# Side-chain changes in a minibinder for a Vibrio chorismate pyruvate-lyase

An arginine, long and positively charged, stood on the first helix of the target, a probable chorismate pyruvate-lyase from Vibrio.

Target sequence: MNQMIALYLSALRQVEWQQPETFHFPTQIARDWLLEQGSLSRLLETYCQQLNVDLFHNEVVLVDQLDDQEVALLAEEQCLLRKVVLNGDGAAWILGRTLIPQSSLSDQPHDLTRQGEVPLGITVFSSEAVRRDALQVGWAETPQGVLLARRSRLWMNHKPMLVAELFLPSAPVYTKESV

Starting 94-residue minibinder: MDLLELLKKFLKKLEDALEEVKDSDPEYLEFLKELLEVFLEFAEEAMELEADGKEEEAKRWKKMFESFFEEVLEDFESFLKRQRKQDKDERDDH

The two are predicted to dock like this:
């Protein structure tokens, strides 16, 4: 992990989450990316030759390391905390922070503790019992500017996990279109 | 938490890191040194904002830094757990 990734993680943790209905999307492109219901990883793959995952954190965290909203969306129990960067053709695009409650790790078709550098979204969305709810959006404020972020609860095999995603400066979501 | 307490906490953790890492992972050691420079820059900015009477901006800056520092500590603790496991495995080899 470098100091920029730590700064981005801090910004992601400080987001004031809003409902999509009240959020002012800066562009239609931003709206489409933030409201994507399927696998973000599969969408990103359409924009690059190679999507690469840098896994830099995969550890259990205790309940006192979770904030009140995280507990309310999940459960009051320890979680596996997974932190990744998704890179498209060597450019950093998405910073992901995922919380998986201990009870959500059991009885899964895939061992979620051992996903390594496989994009978690690919594993999750290959399951028949996958759905998304509690989608929230917001701005992550950094000293260099504001970045788009989203957070949602994913259900895999009827067990929840919380996925927060920060769209890094090089991400396709920020592409300017000629009109 | 006030800035001095954050500095003391960081320096104590940095001392522990230097003892554990010095011969094992020079790249992570360099990362920790770079973080100290970033920490000092944050501290200077917060003091300048307070001196200029920009108290609300200084408060937001300190909160951002505190959260940044917590992320660094979380990564450092994870690194130490991996390092201790690696050292144990090497000690068990012939």
């Amino acid at each position: 992990m470098n100091q920029m990734i730590a700064l981005y993680l801090s910004a992601l943790r400080q987001v004031e989450w809003q409902q999509p209905e009240t959020f002012h999307f800066p562009t239609q492109i931003a709206r489409d990316w933030l409201l994507e219901q399927g696998s973000l990883s599969r969408l990103l793959e359409t924009y690059c030759q190679q999507l690469n995952v840098d896994l830099f954190h995969n550890e259990v965290v205790l309940v006192d390391q979770l904030d009140d909203q995280e507990v309310a969306l999940l459960a009051e129990e320890q979680c596996l905390l997974r932190k990744v960067v998704l890179n498209g053709d060597g450019a950093a695009w998405i910073l992901g922070r995922t919380l998986i409650p201990q009870s959500s790790l059991s009885d899964q078709p895939h061992d979620l503790t051992r996903q390594g550098e496989v994009p978690l979204g690919i594993t999750v969305f290959s399951s028949e019992a996958v759905r998304r709810d509690a989608l929230q959006v917001g701005w992550a404020e950094t000293p260099q500017g504001v970045l788009l972020a989203r957070r949602s609860r994913l259900w895999m095999n009827h067990k929840p996990m919380l996925v927060a995603e920060l769209f890094l400066p090089s991400a396709p979501v920020y592409t300017k279109e000629s009109v | 938490m006030d800035l001095l307490e954050l500095l003391k906490k960081f320096l104590k953790k940095l001392e522990d890191a230097l003892e554990e890492v010095k011969d094992s992972d020079p790249e992570y050691l360099e990362f920790l040194k770079e973080l100290l420079e970033v920490f000092l820059e944050f501290a200077e900015e917060a003091m300048e904002l307070e001196a200029d009477g920009k108290e609300e901006e200084a408060k937001r800056w300190k909160k951002m830094f505190e959260s940044f520092f917590e992320e660094v500590l979380e990564d450092f603790e994870s690194f130490l757990k991996r390092q201790r496991k690696q050292d144990k495995d090497e000690r068990d080899d012939h």

All structures were predicted, and every verdict on binding was computed from them rather than measured. The starting design, for which no reliable binding arrangement was found, served as the first running best.

## Arg60Lys and Phe68Leu

With Arg60Lys and Phe68Leu in place, predicted binding rose sharply. On the binder's third helix, Lys60 formed a salt bridge with target Glu141, while Leu68 lay against target Ala6, Leu7 and Ser10 and hydrogen-bonded through its backbone to Ser10. Leucine may have fitted this helical surface better than a bulky ring, although neither change was tested alone. Both were carried forward.

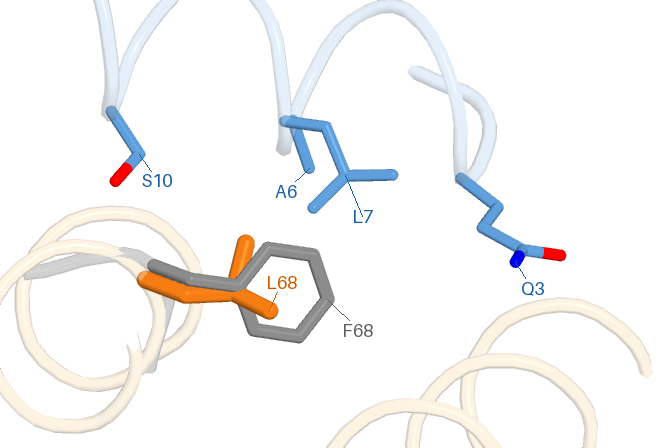
Phe68Leu, with the old side chain gray, the new one orange, and target Gln3, Ala6, Leu7 and Ser10 blue. Each close-up shows one of several predicted models, with close polar atoms joined by dashes; the description keeps to bonds found in a majority of the models.

## Lys63Tyr and Leu68Gln

In this variant, the binder's modelled hold on the target was far weaker. Binder Lys63 had rested against target Gln14, and Leu68 against target Ala6, Leu7 and Ser10; now no dependable complex emerged. A polar amide probably suited the largely nonpolar patch poorly, though the tyrosine may have contributed. Neither change was kept.

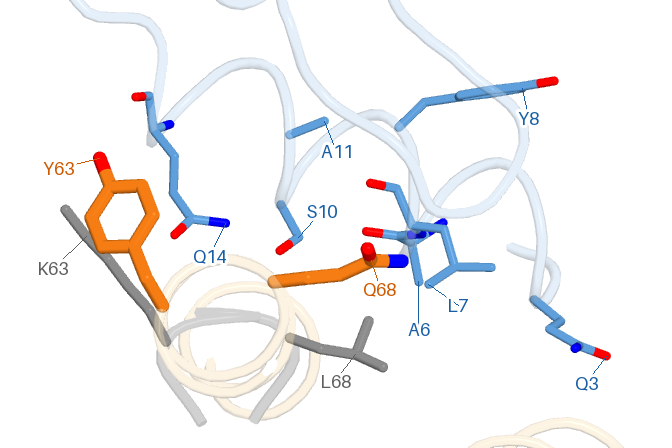
Leu68Gln and Lys63Tyr overlaid on the earlier pose, near target Ala6, Leu7, Ser10 and Gln14.

## Phe31Ser and Glu34Thr

When Phe31Ser and Glu34Thr were introduced, the predicted complex was much weaker. On the binder's second helix, Phe31 had covered target Met1, Asn2 and Gln3, whereas serine only grazed Met1. Binder Thr34 met target Gln3 more fully than glutamate had, and contacts appeared elsewhere, but losing the ring apparently outweighed these gains. The variant was dropped.

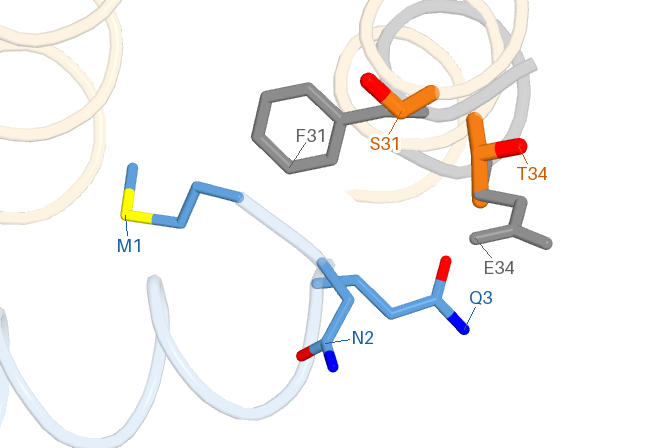
Phe31Ser and Glu34Thr beside target Met1, Asn2 and Gln3.

## Lys60Glu and Lys63Arg

Compared with the running best, this variant's predicted binding was judged far worse. The binder could no longer be placed with confidence. Glutamate at position 60 put a negative charge where lysine had paired with target Glu141, making repulsion a plausible cause, though arginine also replaced the lysine beside target Gln14. Both lysines stayed.

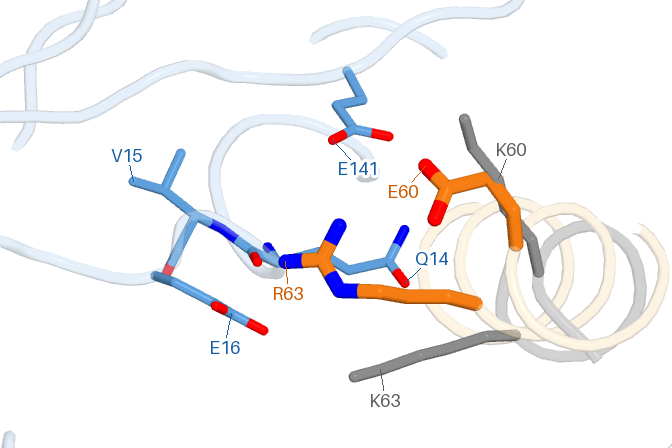
Lys60Glu and Lys63Arg overlaid on the earlier pose, near target Gln14, Glu16 and Glu141.

## Glu34Val, Val38Ala and Ser78Pro

As a variant of the running best, this design was expected to be a much weaker binder. Binder Val38 had touched target Gln3, Glu34 had brushed it, and Ser78 had hydrogen-bonded to target Glu59. No settled arrangement remained, perhaps because alanine offered less surface and proline both removed a hydroxyl and strained the third helix. All three changes were discarded.

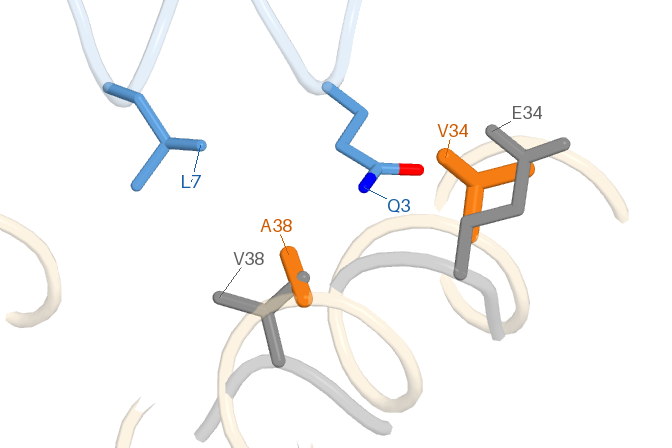
Val38Ala and Glu34Val beside target Gln3 and Leu7.

## Phe42Leu and Ser67Thr

Against the target, this form was predicted to perform better than the running best. Binder Leu42 kept phenylalanine's contacts with target Leu7 and Pro143. Binder Ser67 had hydrogen-bonded to target Ser10 and touched Gln14; threonine instead bonded to Gln14 and leaned on target Ser10 and Arg13. Its extra methyl group may have improved the fit, but neighbouring contacts shifted too, with binder Trp61 reaching target Thr142 and Pro143. The variant became the running best.

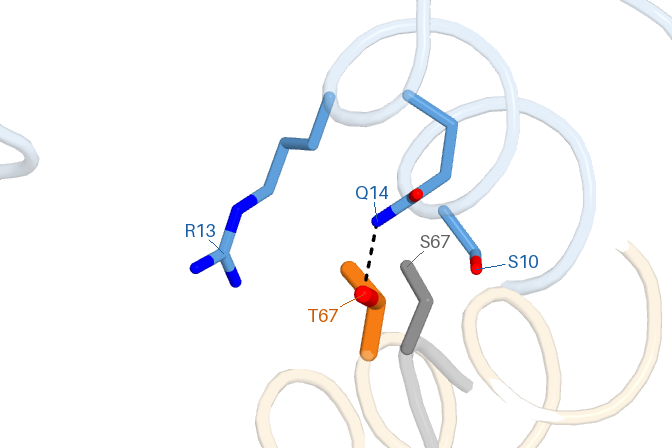
Ser67Thr among target Ser10, Arg13 and Gln14.

## Val38Ala, Glu71Lys and Glu74Met

With these changes in place, computed binding fell steeply. On the binder's third helix, Glu71 had formed salt bridges with target Arg13 and Lys83, and Glu74 with Lys83. Removing both acids and adding a positive charge could explain why no convincing complex was found, as could trimming binder Val38 beside target Gln3 and Leu7. The running best stood.

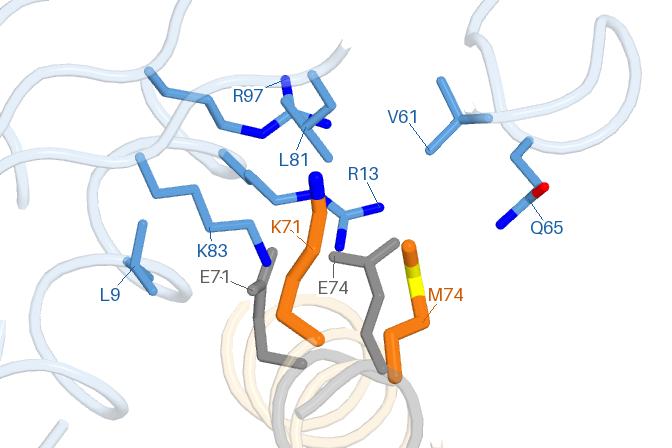
Glu71Lys and Glu74Met overlaid on the earlier pose, near target Leu9, Arg13, Lys83 and Arg97.

## Lys60Leu and Glu71Arg

In this variant, the binder's predicted hold was far weaker. Its position on the target became uncertain. Leucine could not replace the salt bridge to target Glu141, and arginine presumably repelled target Arg13 and Lys83, which glutamate had attracted. Neither change was retained.

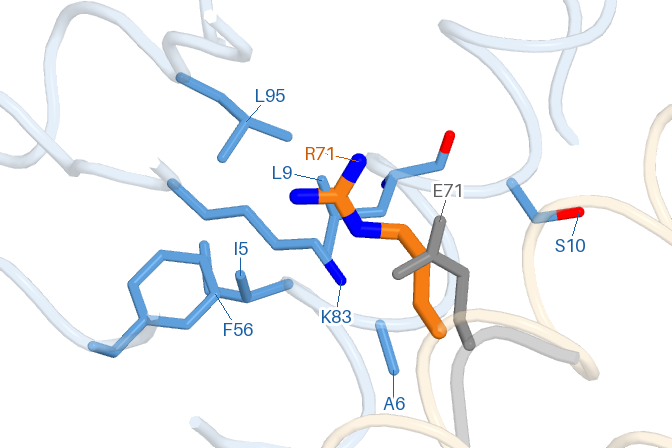
Glu71Arg overlaid on the earlier pose, near target Ala6, Leu9, Ser10 and Lys83.

## Met64Phe and Asp75Lys

When Met64Phe and Asp75Lys were introduced, the modelled complex was much weaker. On the third helix, binder Met64 had lain against target Leu7 and Ala11, and Asp75 against target Met1. Without a trustworthy arrangement to inspect, the effects of added bulk and reversed charge could not be separated. The pair was set aside.

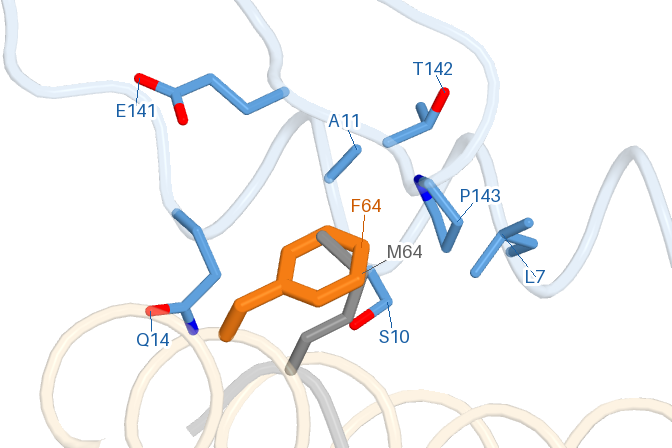
Met64Phe overlaid on the earlier pose, near target Leu7, Ser10, Ala11 and Pro143.

## Asp2Thr, Met64Phe and Lys81Arg

Set against the running best, this variant's computed binding was judged better. Binder Phe64 kept methionine's contacts and also pressed against target Ser10 and Pro143, suggesting that the ring filled the space more completely. Binder Arg81 preserved a salt bridge with target Glu59, while position 2, in a loop, made no lasting contact before or after. All three changes were carried forward. Since phenylalanine was accommodated here, Asp75Lys was the likelier cause of the preceding loss.

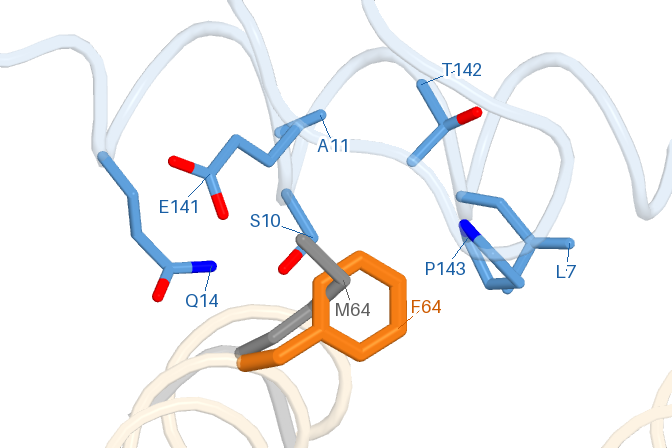
Met64Phe among target Leu7, Ser10, Ala11, Gln14 and Pro143.

## Glu34Asn and Arg81Tyr

As a variant of the running best, this design was predicted to be a stronger binder. Binder Asn34 touched target Gln3 as glutamate had, Tyr81 gave up the salt bridge to target Glu59, and binder Val38 shifted from target Leu7 to Gln3. These contacts did not explain the gain. Both changes were adopted.

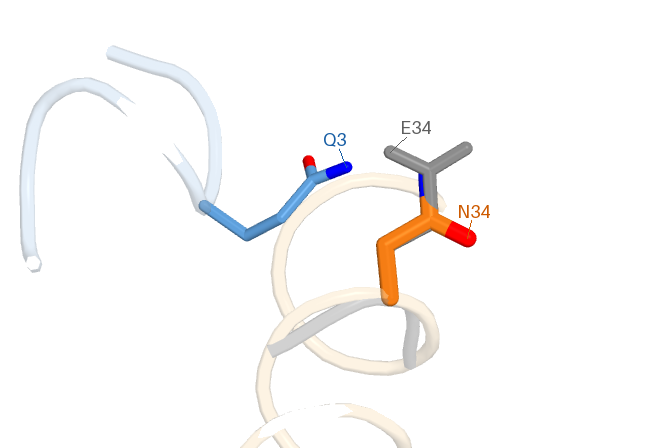
Glu34Asn beside target Gln3.

## Leu68Thr and Asp89Arg

This form was predicted to perform far worse against the target than the running best. No credible complex emerged. Binder Asp89 had made no consistent target contact, so suspicion fell on position 68, where the shorter, more polar threonine probably could not cover target Ala6 and Leu7 as leucine had. The variant was rejected.

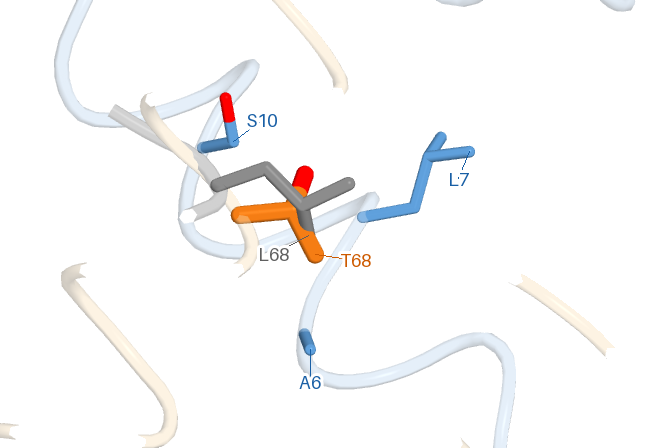
Leu68Thr beside target Ala6, Leu7 and Ser10.

## Lys63Tyr, Glu71Trp and Asp75Trp

With these three aromatics in place, predicted binding fell sharply. Binder Lys63 had only skimmed target Gln14, but Glu71 had bridged target Arg13 and Lys83, and Asp75 had touched target Met1. Lost charge pairing, crowding or both may have left the binder without a defined seat. Nothing was carried forward.

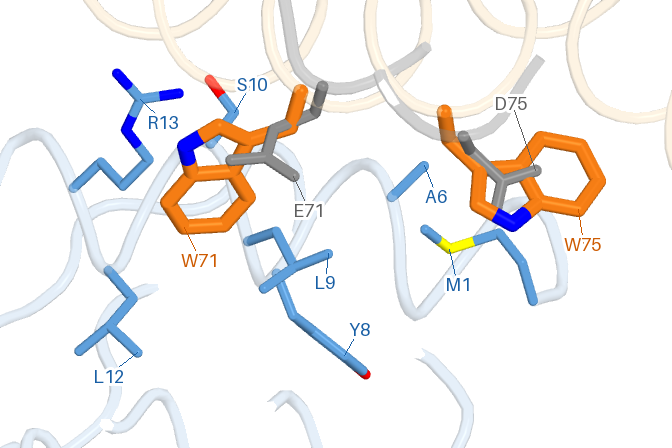
Glu71Trp and Asp75Trp overlaid on the earlier pose, near target Met1, Leu9 and Arg13.

## Leu68Asn and Glu74Pro

In this variant, the binder's expected hold was much weaker. It had no reliable placement. Asparagine again put a polar group where leucine had met target Ala6 and Leu7, while proline removed the acid that had contacted target His57 and Lys83 and may have bent the helix. Both changes were dropped.

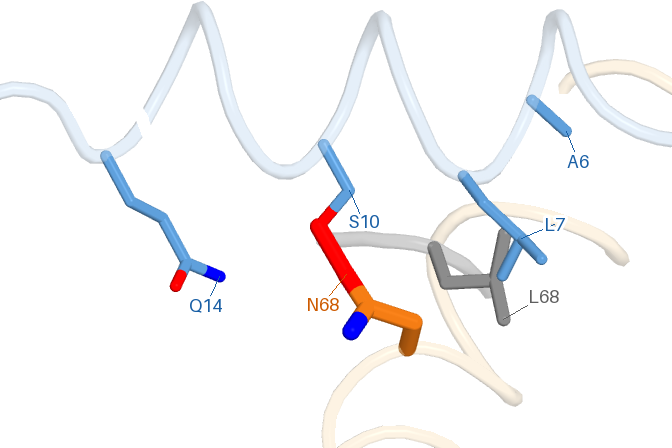
Leu68Asn beside target Ala6, Leu7, Ser10 and Gln14.

## Asn34Arg and Glu71Met

When Asn34Arg and Glu71Met were introduced, the computed complex was far weaker. Its geometry was unresolved. Methionine could in principle mimic glutamate's packing against target Leu9, but not its salt bridges, which suggested that charge mattered. The long arginine beside target Gln3 may also have interfered. The running best was unchanged.

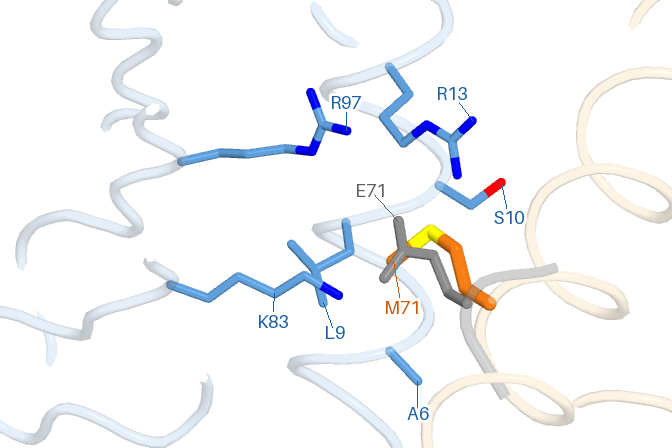
Glu71Met overlaid on the earlier pose, near target Leu9, Arg13, Lys83 and Arg97.

## Leu35Glu, Glu71Phe and Glu74Lys

Weighed against the running best, this variant's predicted binding was judged far worse. No clear docking arrangement survived. Both acids paired with target Lys83 were gone, one replaced by a positive charge, and a carboxylate had replaced the binder leucine touching target Gln3. Any of these could have contributed, and none was kept.

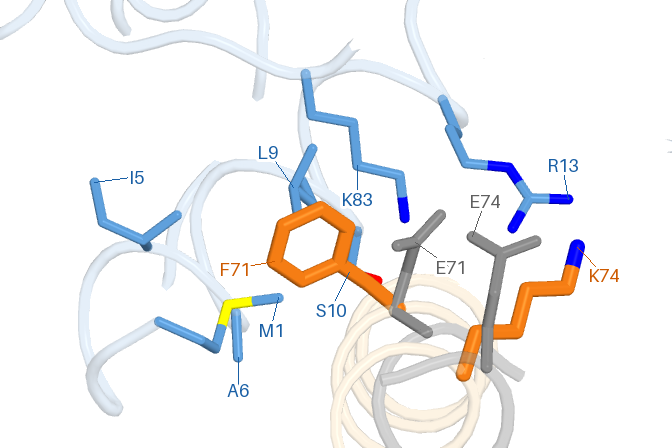
Glu71Phe and Glu74Lys overlaid on the earlier pose, near target Leu9, Arg13 and Lys83.

## Leu42Val, Glu71Ala and Tyr81Ala

As a variant of the running best, this design was modelled as a much weaker binder. It could not be positioned reliably. Alanine at 71 was too small to crowd anything, pointing again to the missing salt bridges, although valine at 42 may also have fallen short of target Leu7 and Pro143. Binder Tyr81 had no persistent contact to lose. The variant was discarded.

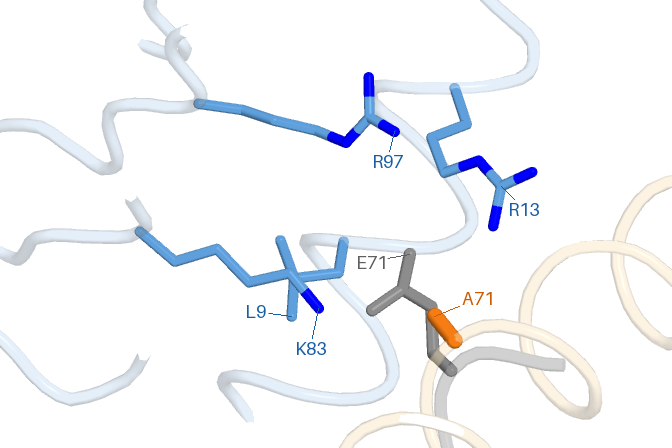
Glu71Ala overlaid on the earlier pose, near target Leu9, Arg13, Lys83 and Arg97.

## The accumulated changes

The best design overall was the Glu34Asn and Arg81Tyr variant, which was predicted to bind far better than the start and had a confidently modelled interface. Relative to the start, it carried Asp2Thr, Glu34Asn, Phe42Leu, Arg60Lys, Met64Phe, Ser67Thr, Phe68Leu and Lys81Tyr.

Final sequence: MTLLELLKKFLKKLEDALEEVKDSDPEYLEFLKNLLEVFLELAEEAMELEADGKEEEAKKWKKFFETLFEEVLEDFESFLYRQRKQDKDERDDH

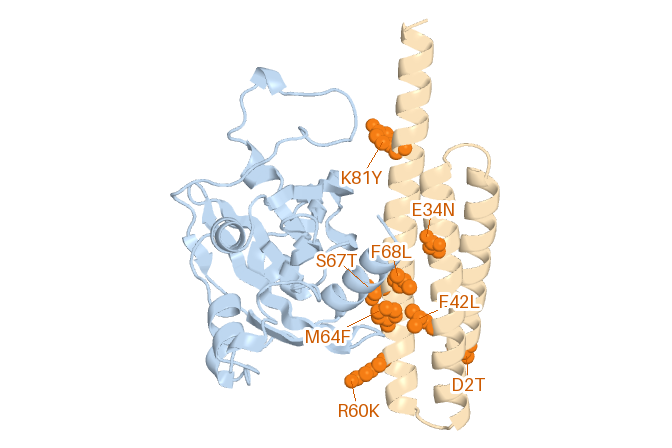
The final complex, with the target pale blue, the binder pale orange and side chains that differ from the start as orange spheres.

The predictions favored a nonpolar centre, with binder Leu42, Trp61, Phe64 and Leu68 covering the patch around target Leu7 and Pro143. Beside it, they favored a small hydrogen-bonding residue at binder position 67, facing target Gln14, and an aromatic ring at 31 over the target's first residues. Complementary charges flanked this centre: binder Lys60 met target Glu141, while binder Glu70, Glu71 and Glu74 faced the basic patch of target Arg13 and Lys83.

Because changes always came in groups, single-position lessons remained inferences, firmest for leucine at 68 and glutamate at 71, whose every replacement accompanied a large predicted loss. The predictions favored keeping those two and avoiding polar side chains at 68, a small one at 31, charge reversals at 60, 71, 74 or 75, and proline within the third helix.